# Reshaping a nanobody against a phage LexA-type domain

Our target was the LexA repressor DNA-binding domain-containing protein of Mycobacterium virus Wildcat, possibly just one domain of it. The site was a helical face and the loops around it, and the binder was a nanobody.

Target sequence: MSAKSSVDMLSEARHTDILVFIEKYWASNGFAPSVRDITKGVGLNSPATTKHHLDKLKALGRITFTPGIARSVRVTL

Starting nanobody: QVQLVESGGGLVQAGGSLRLSCAASGRTSDVDVMGWFRQAPGKEREIVGAIIWFLPYTYYADSVRGRVTISRDYAQNTVYLQMNSLKPEDTAVYYCAAREWGYGKNLAEEEDYDYWGQGTQVTVSS

Structure prediction before any mutation:
Amino acid sequence: MSAKSSVDMLSEARHTDILVFIEKYWASNGFAPSVRDITKGVGLNSPATTKHHLDKLKALGRITFTPGIARSVRVTL
Amino acid sequence: QVQLVESGGGLVQAGGSLRLSCAASGRTSDVDVMGWFRQAPGKEREIVGAIIWFLPYTYYADSVRGRVTISRDYAQNTVYLQMNSLKPEDTAVYYCAAREWGYGKNLAEEEDYDYWGQGTQVTVSS
Repeated sequence: MSAKSSVDMLSEARHTDILVFIEKYWASNGFAPSVRDITKGVGLNSPATTKHHLDKLKALGRITFTPGIARSVRVTL
Repeated sequence: QVQLVESGGGLVQAGGSLRLSCAASGRTSDVDVMGWFRQAPGKEREIVGAIIWFLPYTYYADSVRGRVTISRDYAQNTVYLQMNSLKPEDTAVYYCAAREWGYGKNLAEEEDYDYWGQGTQVTVSS
């Protein structure tokens, strides 16, 4: 069994801020942020932009969420 | 009330390597990101890279990607910047910075970082 890197590189600075926000929001509130919470929390202009980033992050394996279910986002560890 | 103390700067030949350290002390419970920034003469201070304090993720600016690695020692509350294949254009004052969690924060925006080290000079000669 080969050793794996324990730290993954993020391709975009904005993705870093989104991951931080999701985890800190959970730690503070006990539940996941909504798309609108993330939008406001990372200083984006619209929920559509946020959803685009979340779709990319999910495709890259950095988060999970259930389509159509609010507050279902979690960071993949 | 976070204090950051950098070390490891100096003069190095092009192609060489250098490791910077940033020891954090004080109240770090609200810190979400530790970042490395640099400021070359006549330029604005720019992000080099960052490590999320509580997730296994790092970020590197395109100008250094592949040549630097950020790591941390949880027991010593210390973050390292390993720089390899150094070039004269890497000459700058390097700063370690800590960011507290908050709304509207931007990883690359220096104004969003709450605590700063004194800076350490890295000079890469040809």

Residues are numbered sequentially along each chain, not by an antibody convention. Every structure and binding effect here was computed from modelled interfaces, and none was measured.

Let's get our bearings. The nanobody's CDR2 loop lay across the target's N-terminal stretch, Val7 to Leu10, and the helix from Ala13 to Lys24. CDR3 met the same helix and reached the target's Gly41. Each trial began from the best design so far, and every replacement was in the binder.

## Trial 1: W101T

If W101T was made, the binder was predicted to bind worse. Trp101, in CDR3, had rested against the target's Phe21 and Lys24. With threonine there, the complex could not be placed reliably. Presumably the small side chain gave up surface that this design relied on.

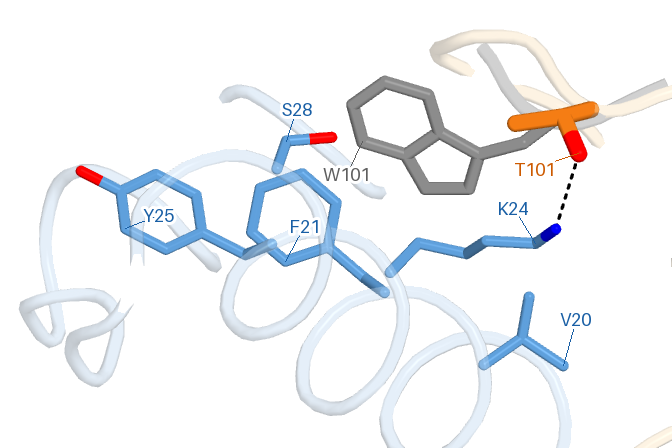
W101T near the target's Phe21 and Lys24, with the old side chain gray, the new one orange and target residues blue. In every panel, a dashed line is a polar contact in that particular model; the text counts only contacts that most of the models share.

## Trial 2: F54Q+W101Q

F54Q+W101Q likely disfavored complex formation strongly. Phe54, in CDR2, had covered the target's Val20, Glu23 and Lys24, so both replacements took aromatic rings off the same helix. No dependable arrangement emerged. Flexible, polar glutamines may have been poor substitutes, though we can't divide the blame.

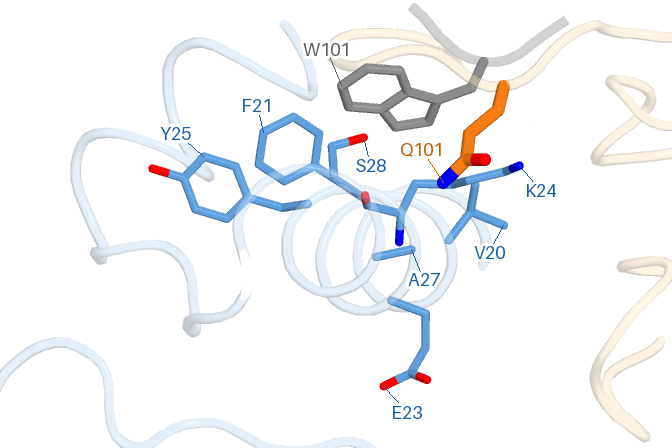
W101Q near the target's Phe21 and Lys24, with the variant laid onto the earlier pose.

## Trial 3: V31I

With V31I, the modelled complex seemed about as tightly bound. Neither side chain at this CDR1 position kept steady contact with the target, so the extra carbon probably had nothing to act on. We stayed with the starting design.

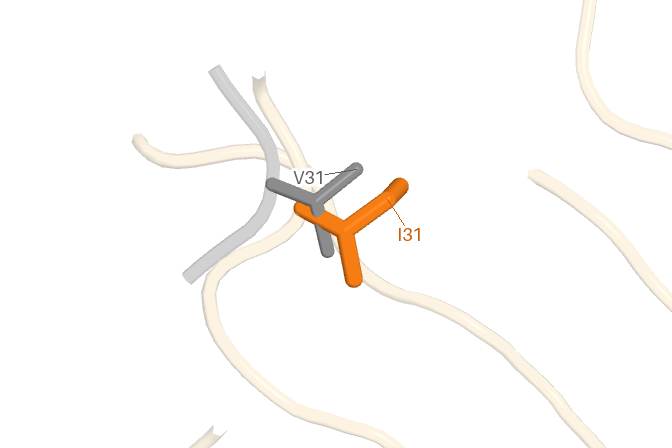
V31I, with no target residue close enough to be drawn.

## Trial 4: P56Y+Y59I

P56Y+Y59I likely made a looser predicted binder than the best design so far. In CDR2, Pro56 had made a backbone hydrogen bond with the target's Asp8, and Tyr59 had lain against Glu12 and Ala13. The binder now sat differently: Tyr56 had no lasting contact, and Ile59 only grazed the target's Met9. Losing either proline's rigidity or tyrosine's broad ring could have mattered.

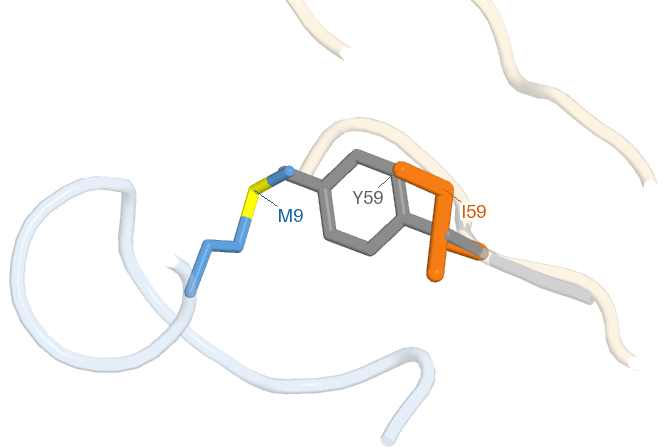
Y59I near the target's Met9, with the old binder laid onto the new pose.

## Trial 5: F54I+G104K

If F54I+G104K was introduced, binding was expected to be far worse. The binder lost its ring over the target's Val20, along with the CDR3 glycine whose backbone had bonded to the target's Gly41. Its position became uncertain. Glycine permits close approaches that lysine may obstruct, but either replacement could have been responsible.

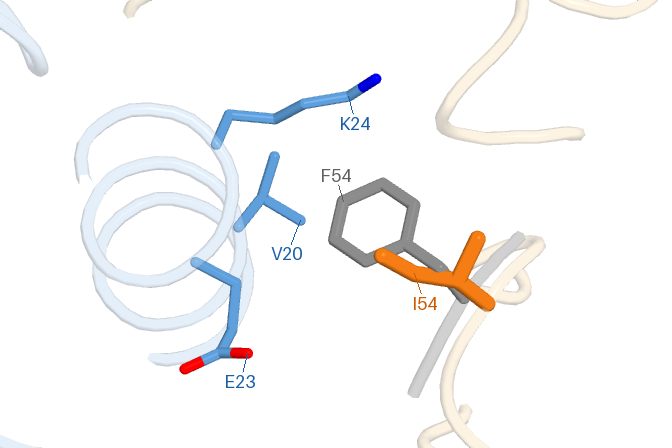
F54I near the target's Val20, Glu23 and Lys24, with the variant laid onto the earlier pose.

## Trial 6: S29T+D32Y

S29T+D32Y likely disfavored formation of the modelled complex. In CDR1, Ser29 had brushed the target's Lys24, whereas Thr29 made no steady contact. Tyr32 kept Asp32's contact with the target's Val20 and added Lys24.

But look at the neighbors. The binder shifted, its Phe54 left Val20 and Lys24, and its Leu55 left Glu23. It gained a hydrogen bond from Tyr57 to the target's Arg62 and a contact from Tyr103 to Val42, apparently too little to compensate.

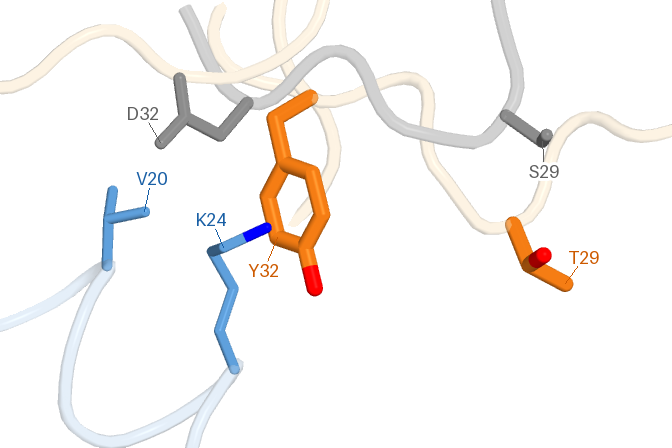
D32Y and S29T near the target's Val20 and Lys24.

## Trial 7: D32Y+L107R

With D32Y+L107R, the predicted complex seemed much more loosely bound and had no well-defined arrangement. Leu107, in CDR3, had nestled against the target's Ala13 and Thr16, its backbone bonded to Asp17. A long, charged arginine plausibly suited that spot badly, although Tyr32, which also replaced the contact residue at Val20, may have contributed.

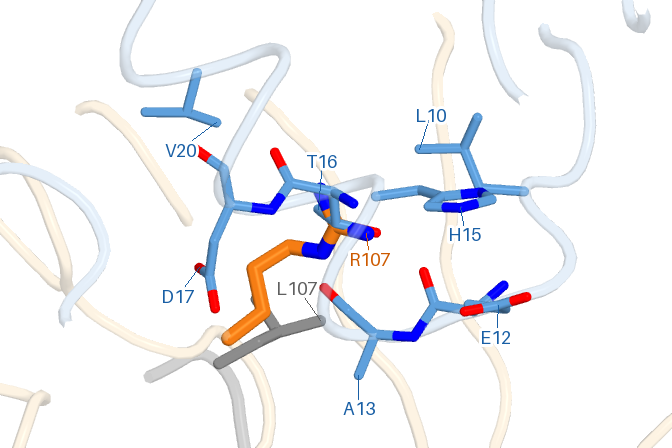
L107R near the target's Ala13, Thr16 and Asp17, with the variant laid onto the earlier pose.

## Trial 8: V33T

V33T likely made the binder looser, by prediction, than the best design so far. Val33, in CDR1, had only skimmed the target's Val20, and Thr33 lost even that. The binder moved: its Asp32 traded Val20 for a salt bridge with Lys24, and its Phe54 left Val20 and Glu23 while Leu55 and Tyr57 moved onto Val20. Perhaps the nonpolar valine had helped position the loops.

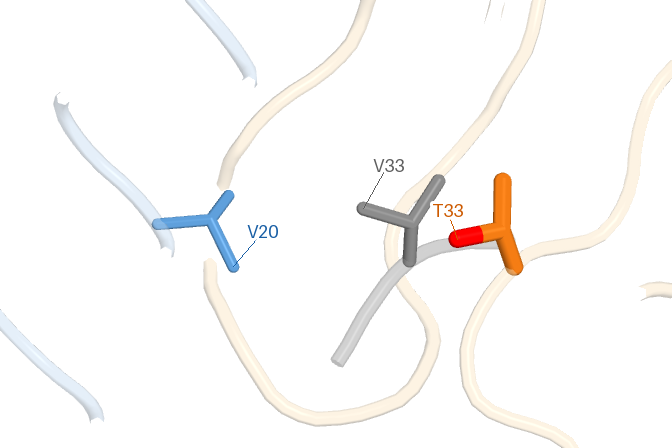
V33T near the target's Val20.

## Trial 9: W101F+N106G

If W101F+N106G was made, predicted binding fell sharply, and no trustworthy placement remained. Phenylalanine offered the target's Phe21 and Lys24 a smaller ring. Glycine removed the CDR3 asparagine that had lightly touched the target's Arg14 and Asp17. Less surface and a floppier loop were both plausible causes.

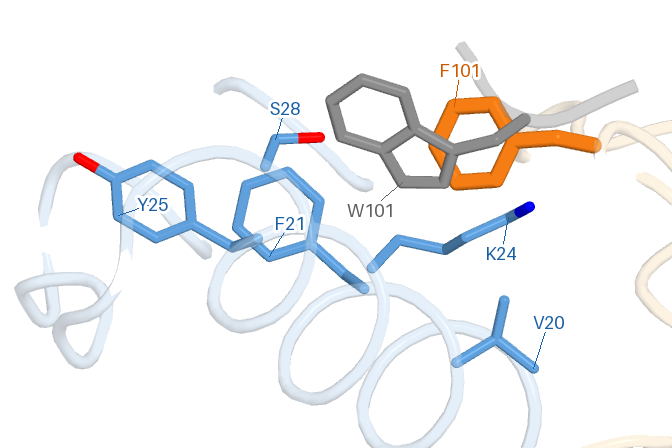
W101F near the target's Phe21 and Lys24.

## Trial 10: W101T+N106F

W101T+N106F likely favored complex formation in the prediction, and it became the best design so far. Where Asn106 had made only glancing contact, Phe106 lay against the target's Leu10, Ala13 and Arg14. Thr101 gave up the target's Phe21 but touched Lys24 and hydrogen-bonded to it.

Remember that W101T alone had fared worse. The difference was Phe106, whose ring probably anchored CDR3 on nonpolar surface, including the arginine's hydrocarbon stem.

There were trade-offs. The binder's Tyr57 left the target's Asp8 and Leu10, and Thr58 lost its backbone bond with Asp8. In the framework, Asp62 met the target's Lys4 but neared the like-charged Glu12, while Arg65 neared the like-charged Lys4.

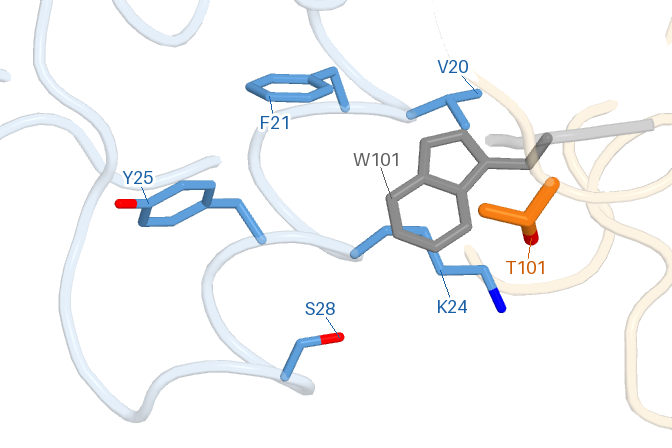
W101T near the target's Val20, Phe21 and Lys24.

## Trial 11: R99G+K105R

With R99G+K105R, the computed complex seemed far looser, and the binder could not be positioned with any certainty. In CDR3, Arg99 had formed a salt bridge with the target's Asp17, while Lys105 had just grazed Asp17 and Val42. Since position 105 kept its charge, the lost bridge was the natural suspect, though it was not tested alone.

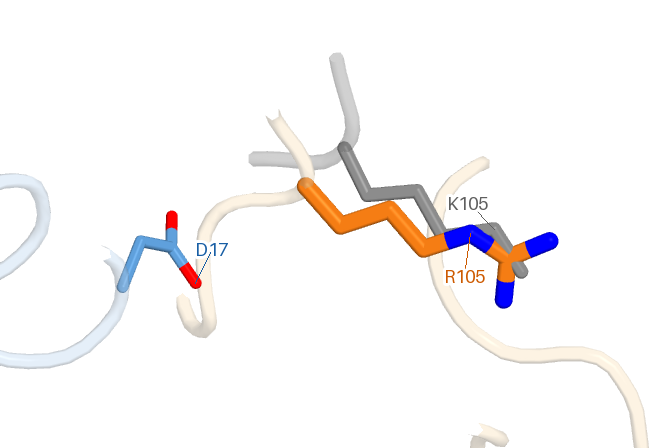
K105R near the target's Asp17, with the variant laid onto the earlier pose.

## Trial 12: F54I+Y103R

F54I+Y103R likely made a much looser predicted binder than the best design so far. Tyr103, in CDR3, had leaned on the target's Phe21 and Gly41, and Phe54 on Val20, Glu23 and Lys24. Without those rings, no clear binding position emerged. A branched chain and a charged one may both have covered these surfaces poorly.

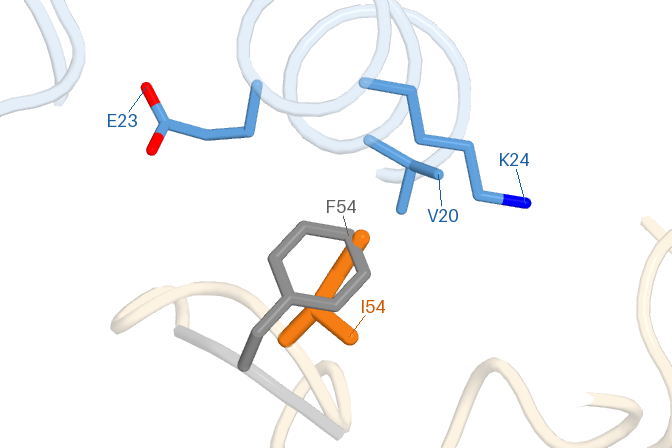
F54I near the target's Val20, Glu23 and Lys24.

## Trial 13: G104I+K105H

If G104I+K105H was introduced, the binder was expected to bind far worse, and its placement was unresolved. Isoleucine added bulk where the binder's backbone had bonded to the target's Gly41. Histidine removed most of the positive charge near the target's Asp17. As in trial 5, Gly104 may have needed to stay small, but again it changed in company.

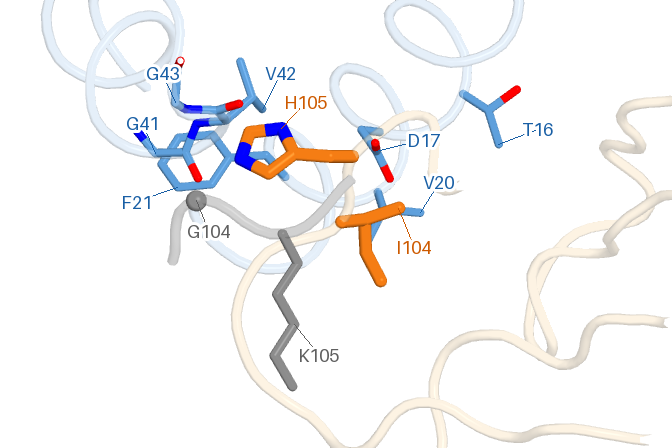
G104I and K105H near the target's Asp17, Gly41 and Val42, with the variant laid onto the earlier pose.

## Trial 14: L55F

L55F likely disfavored the modelled complex. Leu55, in CDR2, had fitted against the target's Leu19, Glu23 and Val75. Phe55 kept the last two but exchanged Leu19 for Leu77, and the framework drew away from the target's Lys4. Both side chains are hydrophobic, so the lesson was probably shape: leucine reached Leu19 where the flat ring did not.

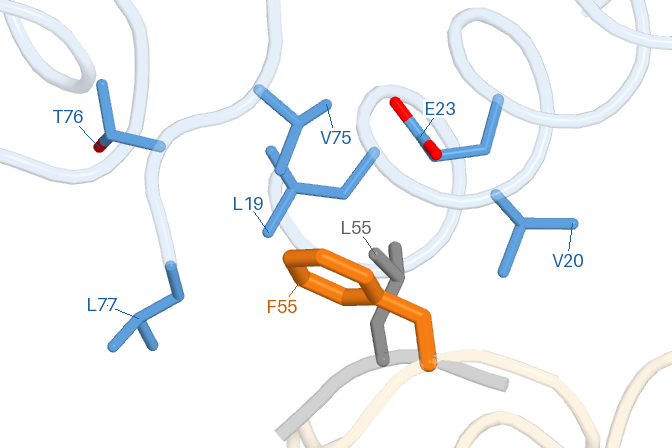
L55F near the target's Leu19, Glu23, Val75 and Leu77.

## Trial 15: L107V

With L107V, the predicted complex seemed more tightly bound, and we carried it forward alongside Thr101 and Phe106. Val107 kept leucine's contacts with the target's Ala13 and Thr16, and the backbone bond to Asp17.

The differences lay elsewhere. The binder's Pro56 bonded through its backbone to the target's Asp8, and Tyr57 returned to Asp8 and Leu10. The framework's like-charge encounters disappeared, as did Asp62's contact with Lys4. The shorter side chain may have let the whole binder settle better.

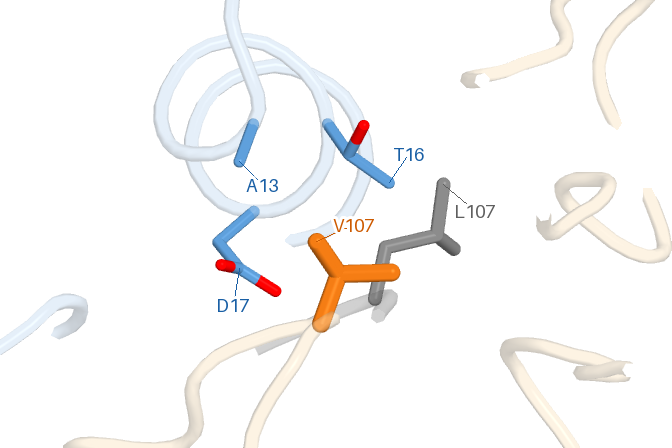
L107V near the target's Ala13, Thr16 and Asp17.

## Trial 16: V107A

V107A likely made the binder looser, as computed, than the best design so far. Alanine touched the same target residues as valine. However, the binder's Pro56 lost the target's Asp8 and Leu77, and Tyr57 lost Asp8, while Ile52 gained Leu19, and Tyr59 and Asp62 gained Met9. Position 107 seemed to act as a spacer, with alanine too short.

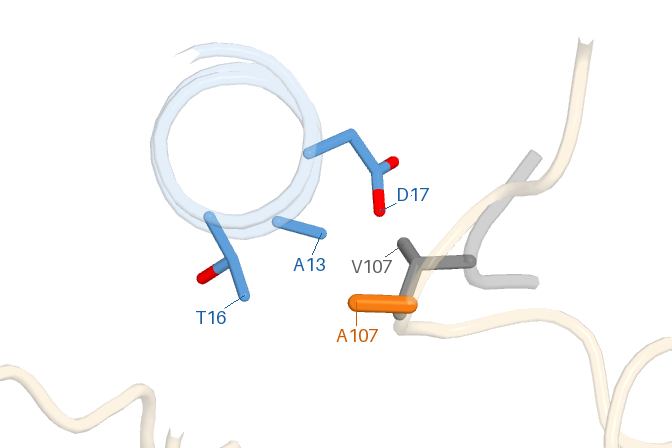
V107A near the target's Ala13, Thr16 and Asp17.

## Trial 17: F54L+V107I

If F54L+V107I was made, predicted binding was far worse, with no settled arrangement to inspect. Leucine removed the ring over the target's Val20, Glu23 and Lys24, and isoleucine added bulk against Ala13 and Thr16. Both looked conservative, yet either might have spoiled a close fit.

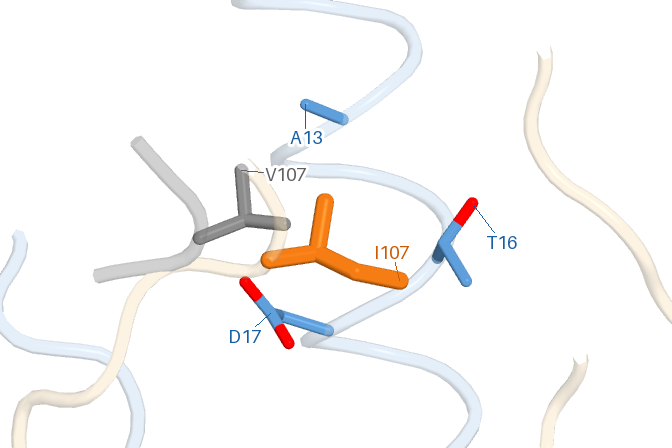
V107I near the target's Ala13, Thr16 and Asp17.

## Trial 18: F106N+V107I

F106N+V107I likely disfavored the computed complex strongly. Phe106 had covered the target's Ala13 and Arg14, whereas Asn106 merely brushed Leu10, Ala13 and Asp17. Ile107 kept valine's contacts. This agreed with the value of the ring seen in trial 10, although a cost from isoleucine could not be excluded.

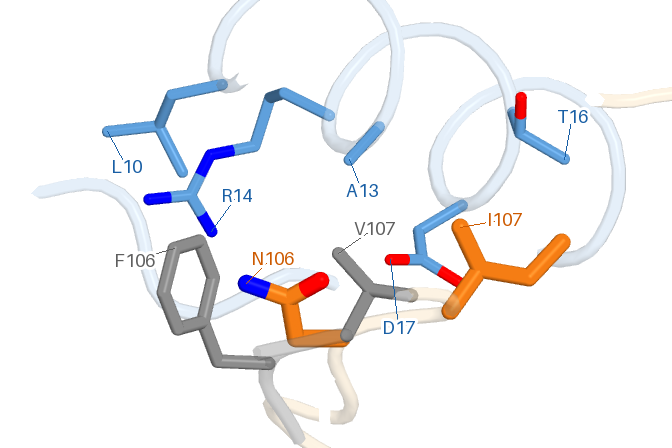
V107I and F106N near the target's Ala13, Arg14, Thr16 and Asp17.

## Trial 19: Y57W+T58N

With Y57W+T58N, the modelled complex seemed far more loosely bound. In CDR2, Tyr57 had touched the target's Asp8, Leu10, Leu19 and Arg62 and hydrogen-bonded to Thr76's backbone. Trp57 kept Leu19 and Arg62 and added Val75, but lost the rest.

Thr58 had touched the target's Val7 and paired backbones with Asp8 and Leu10, while Asn58 held nothing steadily. The binder shifted, Pro56 lost its bond to Asp8, and Tyr60 and Arg65 left Met9. Together, the replacements apparently peeled the binder off the N-terminal stretch.

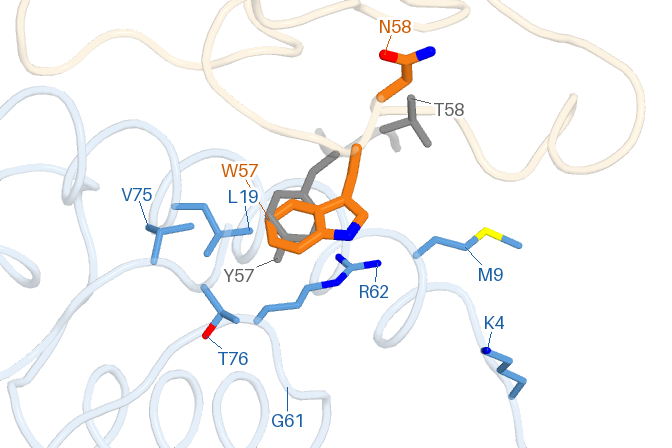
Y57W and T58N near the target's Met9, Leu19, Arg62 and Thr76.

## The best design overall

The best design came from trial 15 and carried W101T+N106F+L107V. It was predicted to bind far better than the start, although its modelled interface was only moderately certain.

Final nanobody: QVQLVESGGGLVQAGGSLRLSCAASGRTSDVDVMGWFRQAPGKEREIVGAIIWFLPYTYYADSVRGRVTISRDYAQNTVYLQMNSLKPEDTAVYYCAARETGYGKFVAEEEDYDYWGQGTQVTVSS

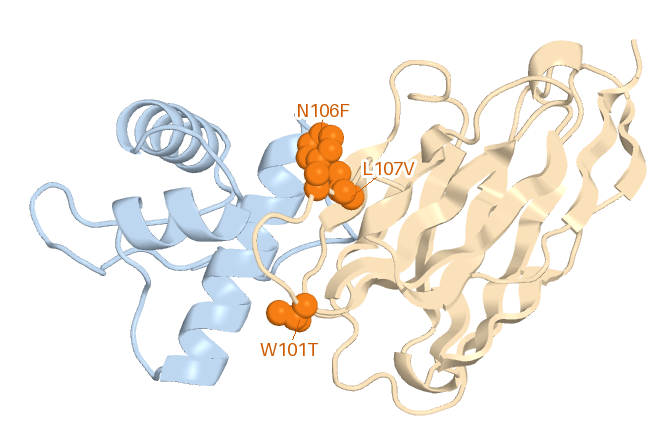
The whole final complex, with the target pale blue, the binder pale orange and the side chains that differ from the start as orange spheres.

## What this target wants from a binder

In CDR3, the predictions favored an aromatic ring at 106 against the target's Ala13 and Arg14, and a compact valine at 107 against Ala13 and Thr16. Threonine served at 101 when Phe106 was present. They also favored keeping Arg99 for the target's Asp17, Tyr103 for Phe21 and Gly104 for Gly41, though these were changed only in pairs.

In CDR2, they favored leucine at 55, reaching the target's Leu19. Paired replacements also supported keeping Phe54 over Val20, and Pro56 through Tyr59 along the N-terminal stretch and the start of the helix, where backbone hydrogen bonds helped carry the interface.

The predictions argued against a ring at 55, alanine at 107 and polar threonine at 33, and less directly against bulk at 104 or 107. Above all, they favored side chains that improved the fit while leaving CDR2 seated on the target.